Design review: a minibinder against a helix-turn-helix protein

The target is a DNA-binding helix-turn-helix protein from Mogibacterium sp. CM50, possibly one domain of a longer chain.

Target sequence: MVRKIRCNLLFAIGEVYFISEIYFTYIDRLNMKNILRELREKNNWTQRELSSKLGVSTRTIISLEKGHFNPSIKVAYKCSLIFGCPIEKIFCLEENYDNDRKEILR
Starting binder sequence: QPDEEYEILHVFQRGNRVVFVARDENGNKWIGQFDLEPDPDDEEPDEVIAAQLPPPGEDPDMPKYKLIPKRVVDEVRQIVAQQ

This is the structural model for those sequences.
Amino acid sequence: MVRKIRCNLLFAIGEVYFISEIYFTYIDRLNMKNILRELREKNNWTQRELSSKLGVSTRTIISLEKGHFNPSIKVAYKCSLIFGCPIEKIFCLEENYDNDRKEILR
Amino acid sequence: QPDEEYEILHVFQRGNRVVFVARDENGNKWIGQFDLEPDPDDEEPDEVIAAQLPPPGEDPDMPKYKLIPKRVVDEVRQIVAQQ
């Protein structure tokens, strides 16, 4: 159930649901799928230990694992070295950028 | 910016997820997300990194990102709790 809590404009209930679907859909599209947490857990590393290995804050690791933003190319490369796994697999690039791939290969 | 002012425009809740939209001092709109109940496996409190809602014609797949100050996230949490 979606619950609208605040909006600066008055909307009917059906309009609130529709608007929330736009925003949830938008942010779900931006969320970057990855297997970073799974790889870290396979190595029995804490988030803090991984952050030290990558040279970023622990909060950055948490946000990366949740897919809330894209890592820099330097961080992505370090991940591939640390886990012995291609960047494309760690960050699910084919799935995350499927539209771009189809456009380029057209 | 810790003391940058934001106007919270929208707050939506779906289960444990909160999505909000805020406008900064320059008029730019930012969409952020967080969990009401933090993931117990996370070693630190969440930071909210929001994506800029694009102006017309910009590619939504390459947004600018901004750290949202904790005080703004706390305001959103209070809005959720008051309902």
């Amino acid at each position: 159930m979606v619950r609208k809590i605040r909006c600066n404009l008055l909307f009917a209930i059906g309009e609130v649901y529709f608007i929330s679907e736009i925003y949830f859909t938008y942010i779900d599209r931006l969320n970057m799928k990855n297997i970073l947490r799974e790889l870290r857990e396979k190595n029995n590393w804490t988030q803090r230990e991984l952050s030290s290995k990558l040279g970023v804050s622990t909060r950055t690791i948490i946000s990366l694992e949740k897919g809330h933003f894209n890592p820099s190319i330097k961080v992505a490369y370090k991940c591939s070295l640390i886990f012995g796994c291609p960047i494309e697999k760690i960050f699910c690039l084919e799935e995350n950028y499927d539209n771009d791939r189809k456009e380029i290969l057209r | 910016q810790p003391d940058e002012e934001y106007e919270i425009l929208h707050v939506f809740q779906r289960g444990n997820r909160v999505v909000f939209v805020a406008r900064d001092e320059n008029g730019n709109k930012w969409i952020g997300q967080f969990d009401l109940e933090p993931d117990p496996d996370d070693e630190e409190p969440d930071e909210v990194i929001a994506a800029q809602l694009p102006p017309p014609g910009e590619d939504p797949d390459m947004p600018k990102y901004k750290l949202i100050p904790k005080r703004v996230v706390d305001e959103v949490r209070q809005i959720v709790a008051q309902q």

Nothing here has been tested in a binding experiment; the structures and the effects of each swap are all computed by a structure prediction model.

Step 1. The first swap on the starting design, which serves as the template, is Q83W, at the binder's last residue. Q83 sits in the C-terminal tail and has no lasting contact with the target. The swap is predicted to leave binding about unchanged, so the template stays as it was. W83 finds no steady partner either. Nearby, the binder's I79 trades target I5 for target K4. A large aromatic ring probably gains little where there is no surface to cover it.

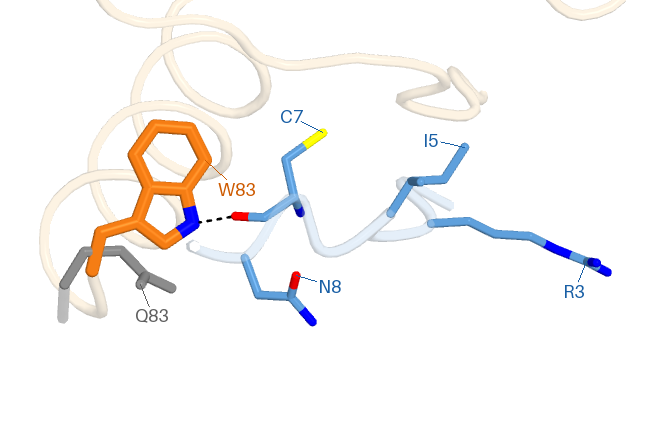
Close-up of Q83W near target residues R3, I5, C7 and N8, with the old side chain in gray, the new one in orange and the target's residues in blue. Each close-up shows one of several predicted models, with close polar atoms joined by dashes; the text counts only contacts that most of the models share.

Step 2. Four swaps go in together: R14Y, Q33D, E44D and I49N. On strand 1, R14 forms a salt bridge with target E21 and lies against F24. On strand 3, Q33 packs against I27 and H68 and hydrogen-bonds to N31. In a loop, E44 covers T58 and pairs with R59, while I49 on strand 4 rests on F69. The set is predicted to weaken binding severely, and the template is kept. The model no longer settles on a placement for the binder, so no new contacts can be read. Removing the charge at R14 and putting a polar side chain against F69 are both plausible causes, but nothing here separates the four.

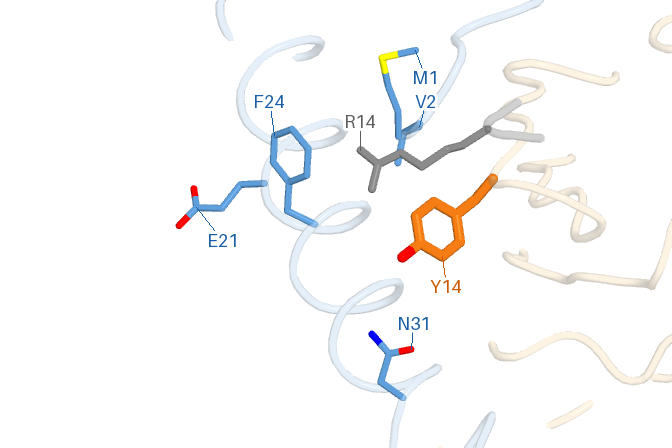
Close-up of R14Y with target residues M1, V2, E21, F24 and N31.

Step 3. E43R and D61S are both loop swaps. E43 packs on target T46 and Q47 and hydrogen-bonds to the backbone of Q47 and R48; D61 forms a salt bridge with R29. Together they are predicted to weaken binding, and the template does not change. Neither new residue holds a steady contact, and two neighboring salt bridges also vanish, E44 with R59 and D46 with K66. This stretch of the target is rich in positive charge, so an arginine at 43 is likely to be repelled, though the share owed to D61S is unknown.

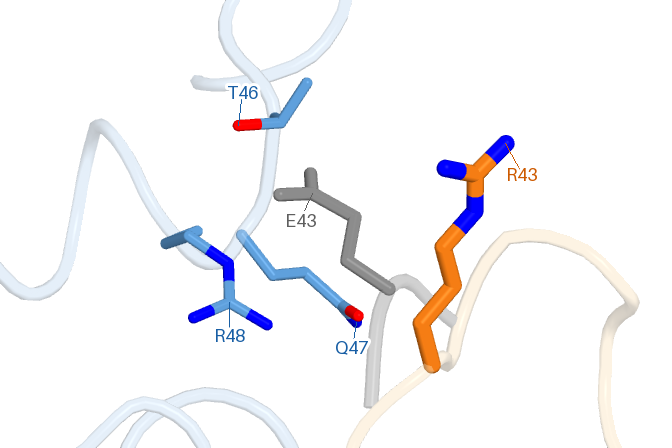
Close-up of E43R with target residues T46, Q47 and R48.

Step 4. E47Q is a single swap in the same acidic loop. E47 packs on target R59 and forms a salt bridge with it. The swap is predicted to strengthen binding, and Q47 is carried forward in the template. Q47 still packs on R59, but the salt bridge is gone, so the listed contacts do not explain the gain. One possibility is that E47 sits among several other acids, and a neutral side chain eases the crowding of like charges.

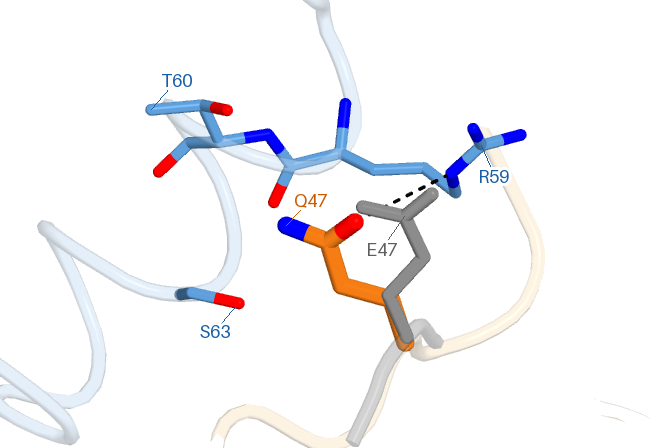
Close-up of E47Q with target residues R59, T60 and S63.

Step 5. D35I changes a strand 3 residue that only grazes target K66. The swap is predicted to weaken binding drastically, and the template stands. The model gives no dependable position for the altered binder. Losing a negative charge near a lysine is unfavorable, but so slight a contact does not account for so large an effect.

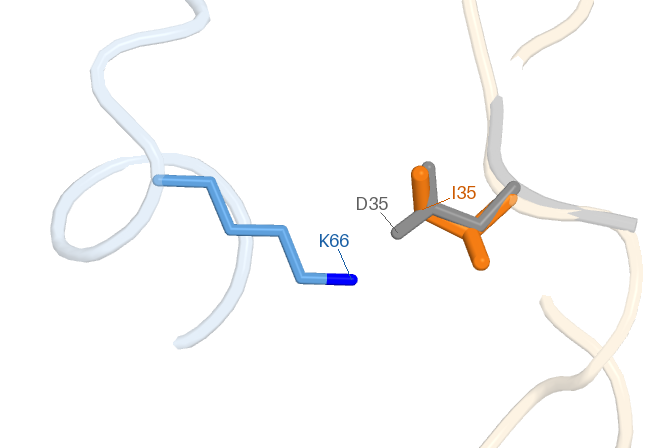
Close-up of D35I beside target residue K66, with the variant laid onto the earlier design's pose.

Step 6. I31R is also on strand 3, where I31 packs against target Y23, Y26 and I27. A large loss of binding is predicted, and I31 stays in the template. R31 keeps contact with Y26 but comes close to R29, which carries the same charge. The binder shifts on the target, and H10 and F12 lose their packing on Y23, S20 and F24. The likely reason is that a charged side chain suits neither this largely nonpolar patch nor the arginine beside it.

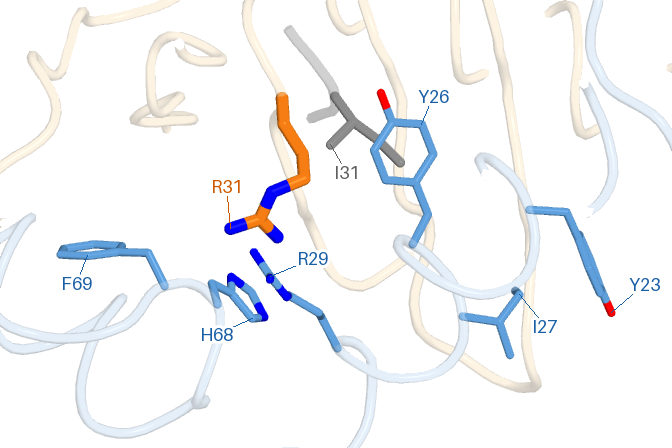
Close-up of I31R with target residues Y23, Y26, I27, R29, H68 and F69.

Step 7. Four swaps are combined: I31M, D35E, D42N and E44K. I31 has the packing described in step 6, and D35 just brushes K66. D42, in the acidic loop, forms salt bridges with target R37 and K66, hydrogen-bonds to Q47 and packs on I62; E44 packs on T58 and R59. The combination is predicted to weaken binding severely, leaving the template as it was. Again the model commits to no placement. D42N removes a negative charge and E44K reverses one, both facing basic target residues, which may well matter; the individual effects cannot be told apart.

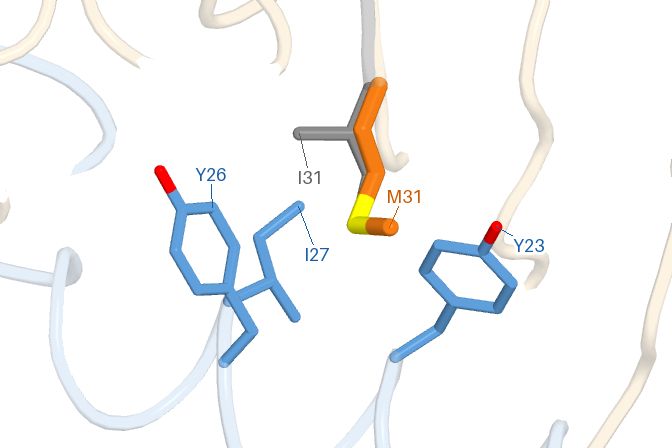
Close-up of I31M with target residues Y23, Y26 and I27, with the variant laid onto the earlier design's pose.

Step 8. K29E and L53I are paired. K29, on strand 3, has no steady target contact, while L53, in a loop, packs on target Y26. The pair is predicted to strengthen binding, and both swaps join the template. E29 still touches nothing steadily, and I53 makes only light contact with Y23. Elsewhere, Q47 gains a hydrogen bond to S63, and the backbone of P60 gains one to Y26. Replacing a positive charge with a negative one may favor approach to a target with many basic residues, but the two swaps are not separated.

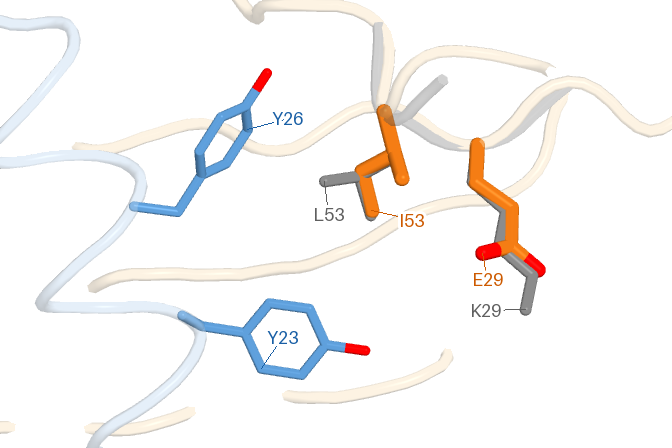
Close-up of L53I and K29E with target residues Y23 and Y26.

Step 9. This step brings V11M, V19M, Q33F and Q47Y. On strand 1, V11 packs on target I5 and pairs backbone to backbone with R6; V19, on strand 2, packs on F24. Q33 contacts I27, H68 and N31, and Q47 packs on R59 and hydrogen-bonds to its backbone and to S63. The set is predicted to weaken binding greatly, so none of it is kept. M19 moves to I27, F33 packs on L30 and H68 without the N31 hydrogen bond, and Y47 keeps only its packing on R59. The binder shifts, and F12, R14 and R17 all come away from F24. Four larger side chains probably do not fit the original arrangement, though which one matters most is unclear.

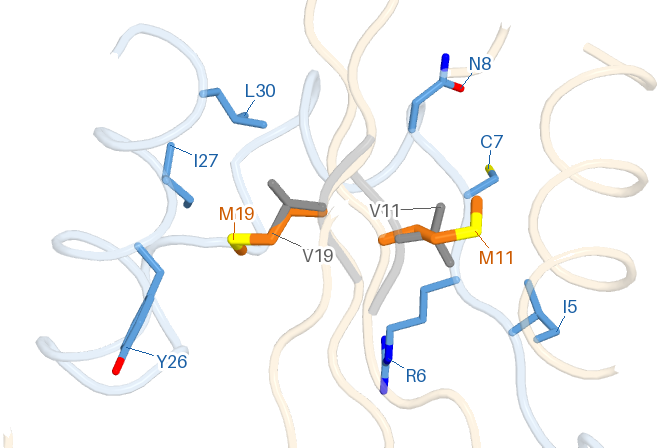
Close-up of V11M and V19M with target residues I5, R6, C7, N8, Y26, I27 and L30, with the old binder laid onto the new pose.

Step 10. V19K tests strand 2 alone, at the valine that packs on target F24. It is predicted to weaken binding severely, and V19 remains. The model cannot place this variant reliably. A charged lysine is a poor replacement for a small nonpolar side chain against an aromatic ring, which is the likely cause.

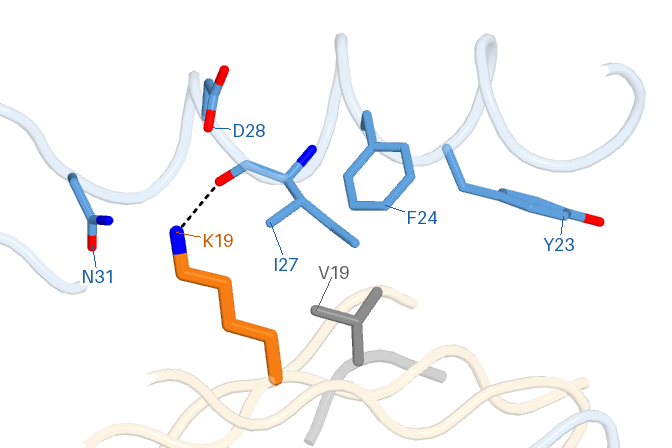
Close-up of V19K with target residues Y23, F24, I27, D28 and N31.

Step 11. R17L, D39N, P63D and Q83E are made together. R17, on strand 2, packs on target F24 and forms a salt bridge with D28. The other three are in loops: D39 forms a salt bridge with R37, P63 packs on L30, and Q83 now packs on I5. The group is predicted to weaken binding, and the template is unchanged. L17 still covers F24, but N39, D63 and E83 hold no steady contact. R14 picks up D28 and D35 picks up K66, yet D61 loses R29. The lost charge pairs at 17 and 39 are a reasonable explanation, with no single swap shown to be responsible.

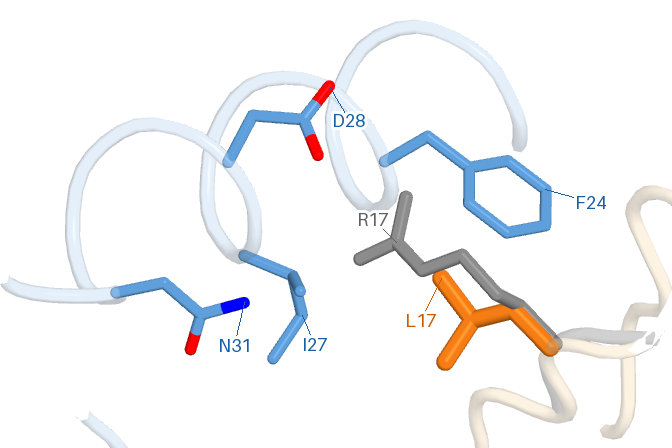
Close-up of R17L with target residues F24, I27, D28 and N31.

Step 12. D46E lengthens an acid in the loop that faces the target's basic residues, where D46 forms a salt bridge with K66. Predicted binding is essentially level with the template, which keeps D46. E46 packs on I62 and K66 and hydrogen-bonds to H68, while neighboring Q47 loses its hydrogen bond to the backbone of R59. The charge is the same in both versions, and the gains and losses seem to offset each other.

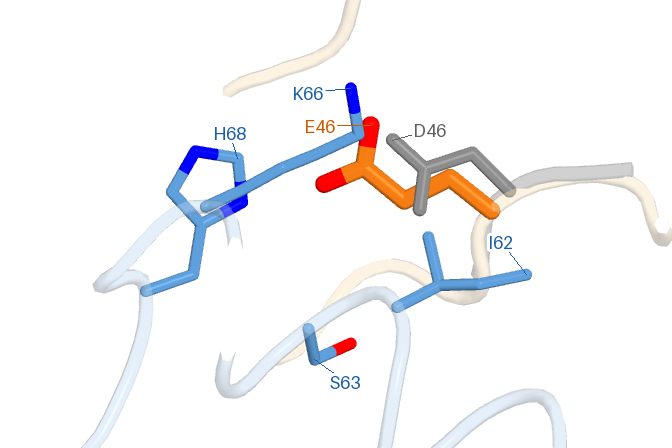
Close-up of D46E with target residues I62, S63, K66 and H68.

Step 13. I49A and E75Q are combined. I49, on strand 4, packs on target F69; E75, on the helix, makes faint contact with R6. The pair is predicted to weaken binding, and the template holds. A49 still reaches F69, but Q75 touches nothing steadily. V11 loses I5 and its backbone pairing with R6, and Q13 loses its backbone pairing with R3. Alanine offers less nonpolar surface to F69, a likely contributor, but E75Q could also play a part.

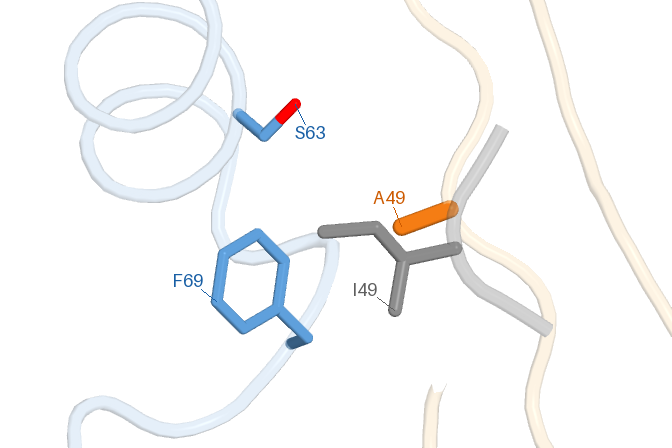
Close-up of I49A with target residues S63 and F69.

Step 14. E75Q returns, now with P2D, D41H and P60E. P2, near the N-terminus, has no steady contact; D41, in a loop, only skims target R37 and Q47; and the backbone of P60 hydrogen-bonds to Y26. The four are predicted to strengthen binding, and all enter the template. E60 now hydrogen-bonds to the backbone of M1, and Y65 gains a hydrogen bond to the backbone of N70. V11 and Q13 lose the same contacts as in step 13, so those losses need not be harmful, and suspicion there falls more on I49A. The new hydrogen bonds may help, but the credit cannot be divided.

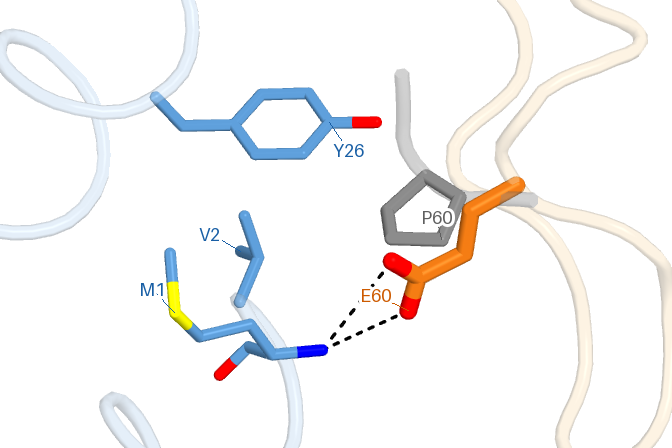
Close-up of P60E with target residues M1, V2 and Y26.

Step 15. R14S and Y65W are paired. R14 holds target E21 and F24, as in step 2, and Y65, on strand 5, packs on F69 and hydrogen-bonds to the backbone of N70. A severe loss of binding is predicted, and the template keeps both original residues. No trustworthy placement emerges. Serine has neither the charge to pair with E21 nor the bulk to cover F24, which probably hurts; the effect of Y65W alone is unknown.

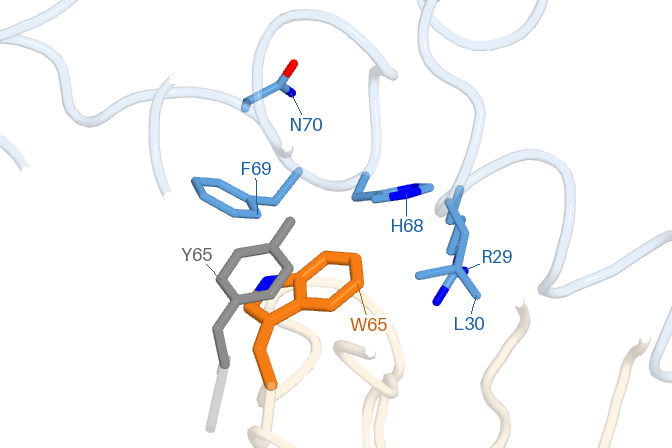
Close-up of Y65W with target residues R29, L30, H68, F69 and N70.

Step 16. The last set is Q33N, D39W, E43L and P56E. Q33 contacts target I27, H68 and N31, and D39 forms a salt bridge with R37. E43 holds T46, Q47 and R48, now including a salt bridge with R48, and P56 grazes R3. Together these swaps are predicted to weaken binding severely, and the template is not altered. N33 loses N31, W39 packs on R37 without a salt bridge, L43 reaches only T58, and E56 packs on R3. D42 also loses I62 and K66. Replacing two acids with nonpolar residues opposite basic ones is the likeliest problem, though the four remain tied together.

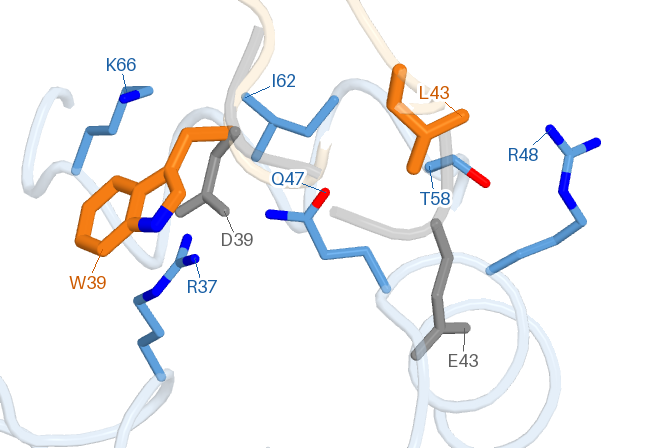
Close-up of E43L and D39W with target residues R37, Q47, R48, T58, I62 and K66, with the old binder laid onto the new pose.

The best design overall is the one from step 14. It carries P2D, K29E, D41H, E47Q, L53I, P60E and E75Q, and is predicted to bind far more strongly than the starting design.

Final binder sequence: QDDEEYEILHVFQRGNRVVFVARDENGNEWIGQFDLEPDPHDEEPDQVIAAQIPPPGEDEDMPKYKLIPKRVVDQVRQIVAQQ

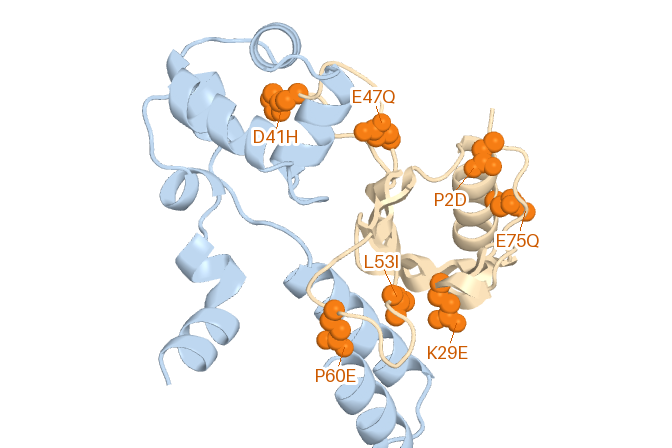
The whole final complex, with the target in pale blue, the binder in pale orange, and the side chains that differ from the start shown as orange spheres.

What this target wants is a nonpolar center flanked by matched charges. The predictions favor keeping nonpolar side chains at V19 and I31, against target F24 and the Y23, Y26 and I27 patch; a positive charge at either position is costly on its own. H10, F12 and V21 serve the same surface but were never varied. I49 and Y65 cover F69, and the swaps tried there all sit in losing sets, so keeping both is the cautious choice.

At the edge of that center, R14 and R17 each combine packing on F24 with a salt bridge, to E21 and D28. Both are best left as arginine, although every swap there came with others. Q33 is similar: aspartate, phenylalanine and asparagine all appear in losing sets, and glutamine alone keeps the hydrogen bond to N31.

The loop from D39 to D46 should stay acidic where it meets R37, R48, R59 and K66. Basic or nonpolar replacements there appear only in losing sets, while aspartate and glutamate look interchangeable at 46. More acid is not always better, since glutamine is favored over glutamate at 47. D35 deserves protection too, even though its contacts do not show why. The safest places for change appear to be those with little target contact, such as position 83, where tryptophan made no difference, and the edge positions altered in the final design.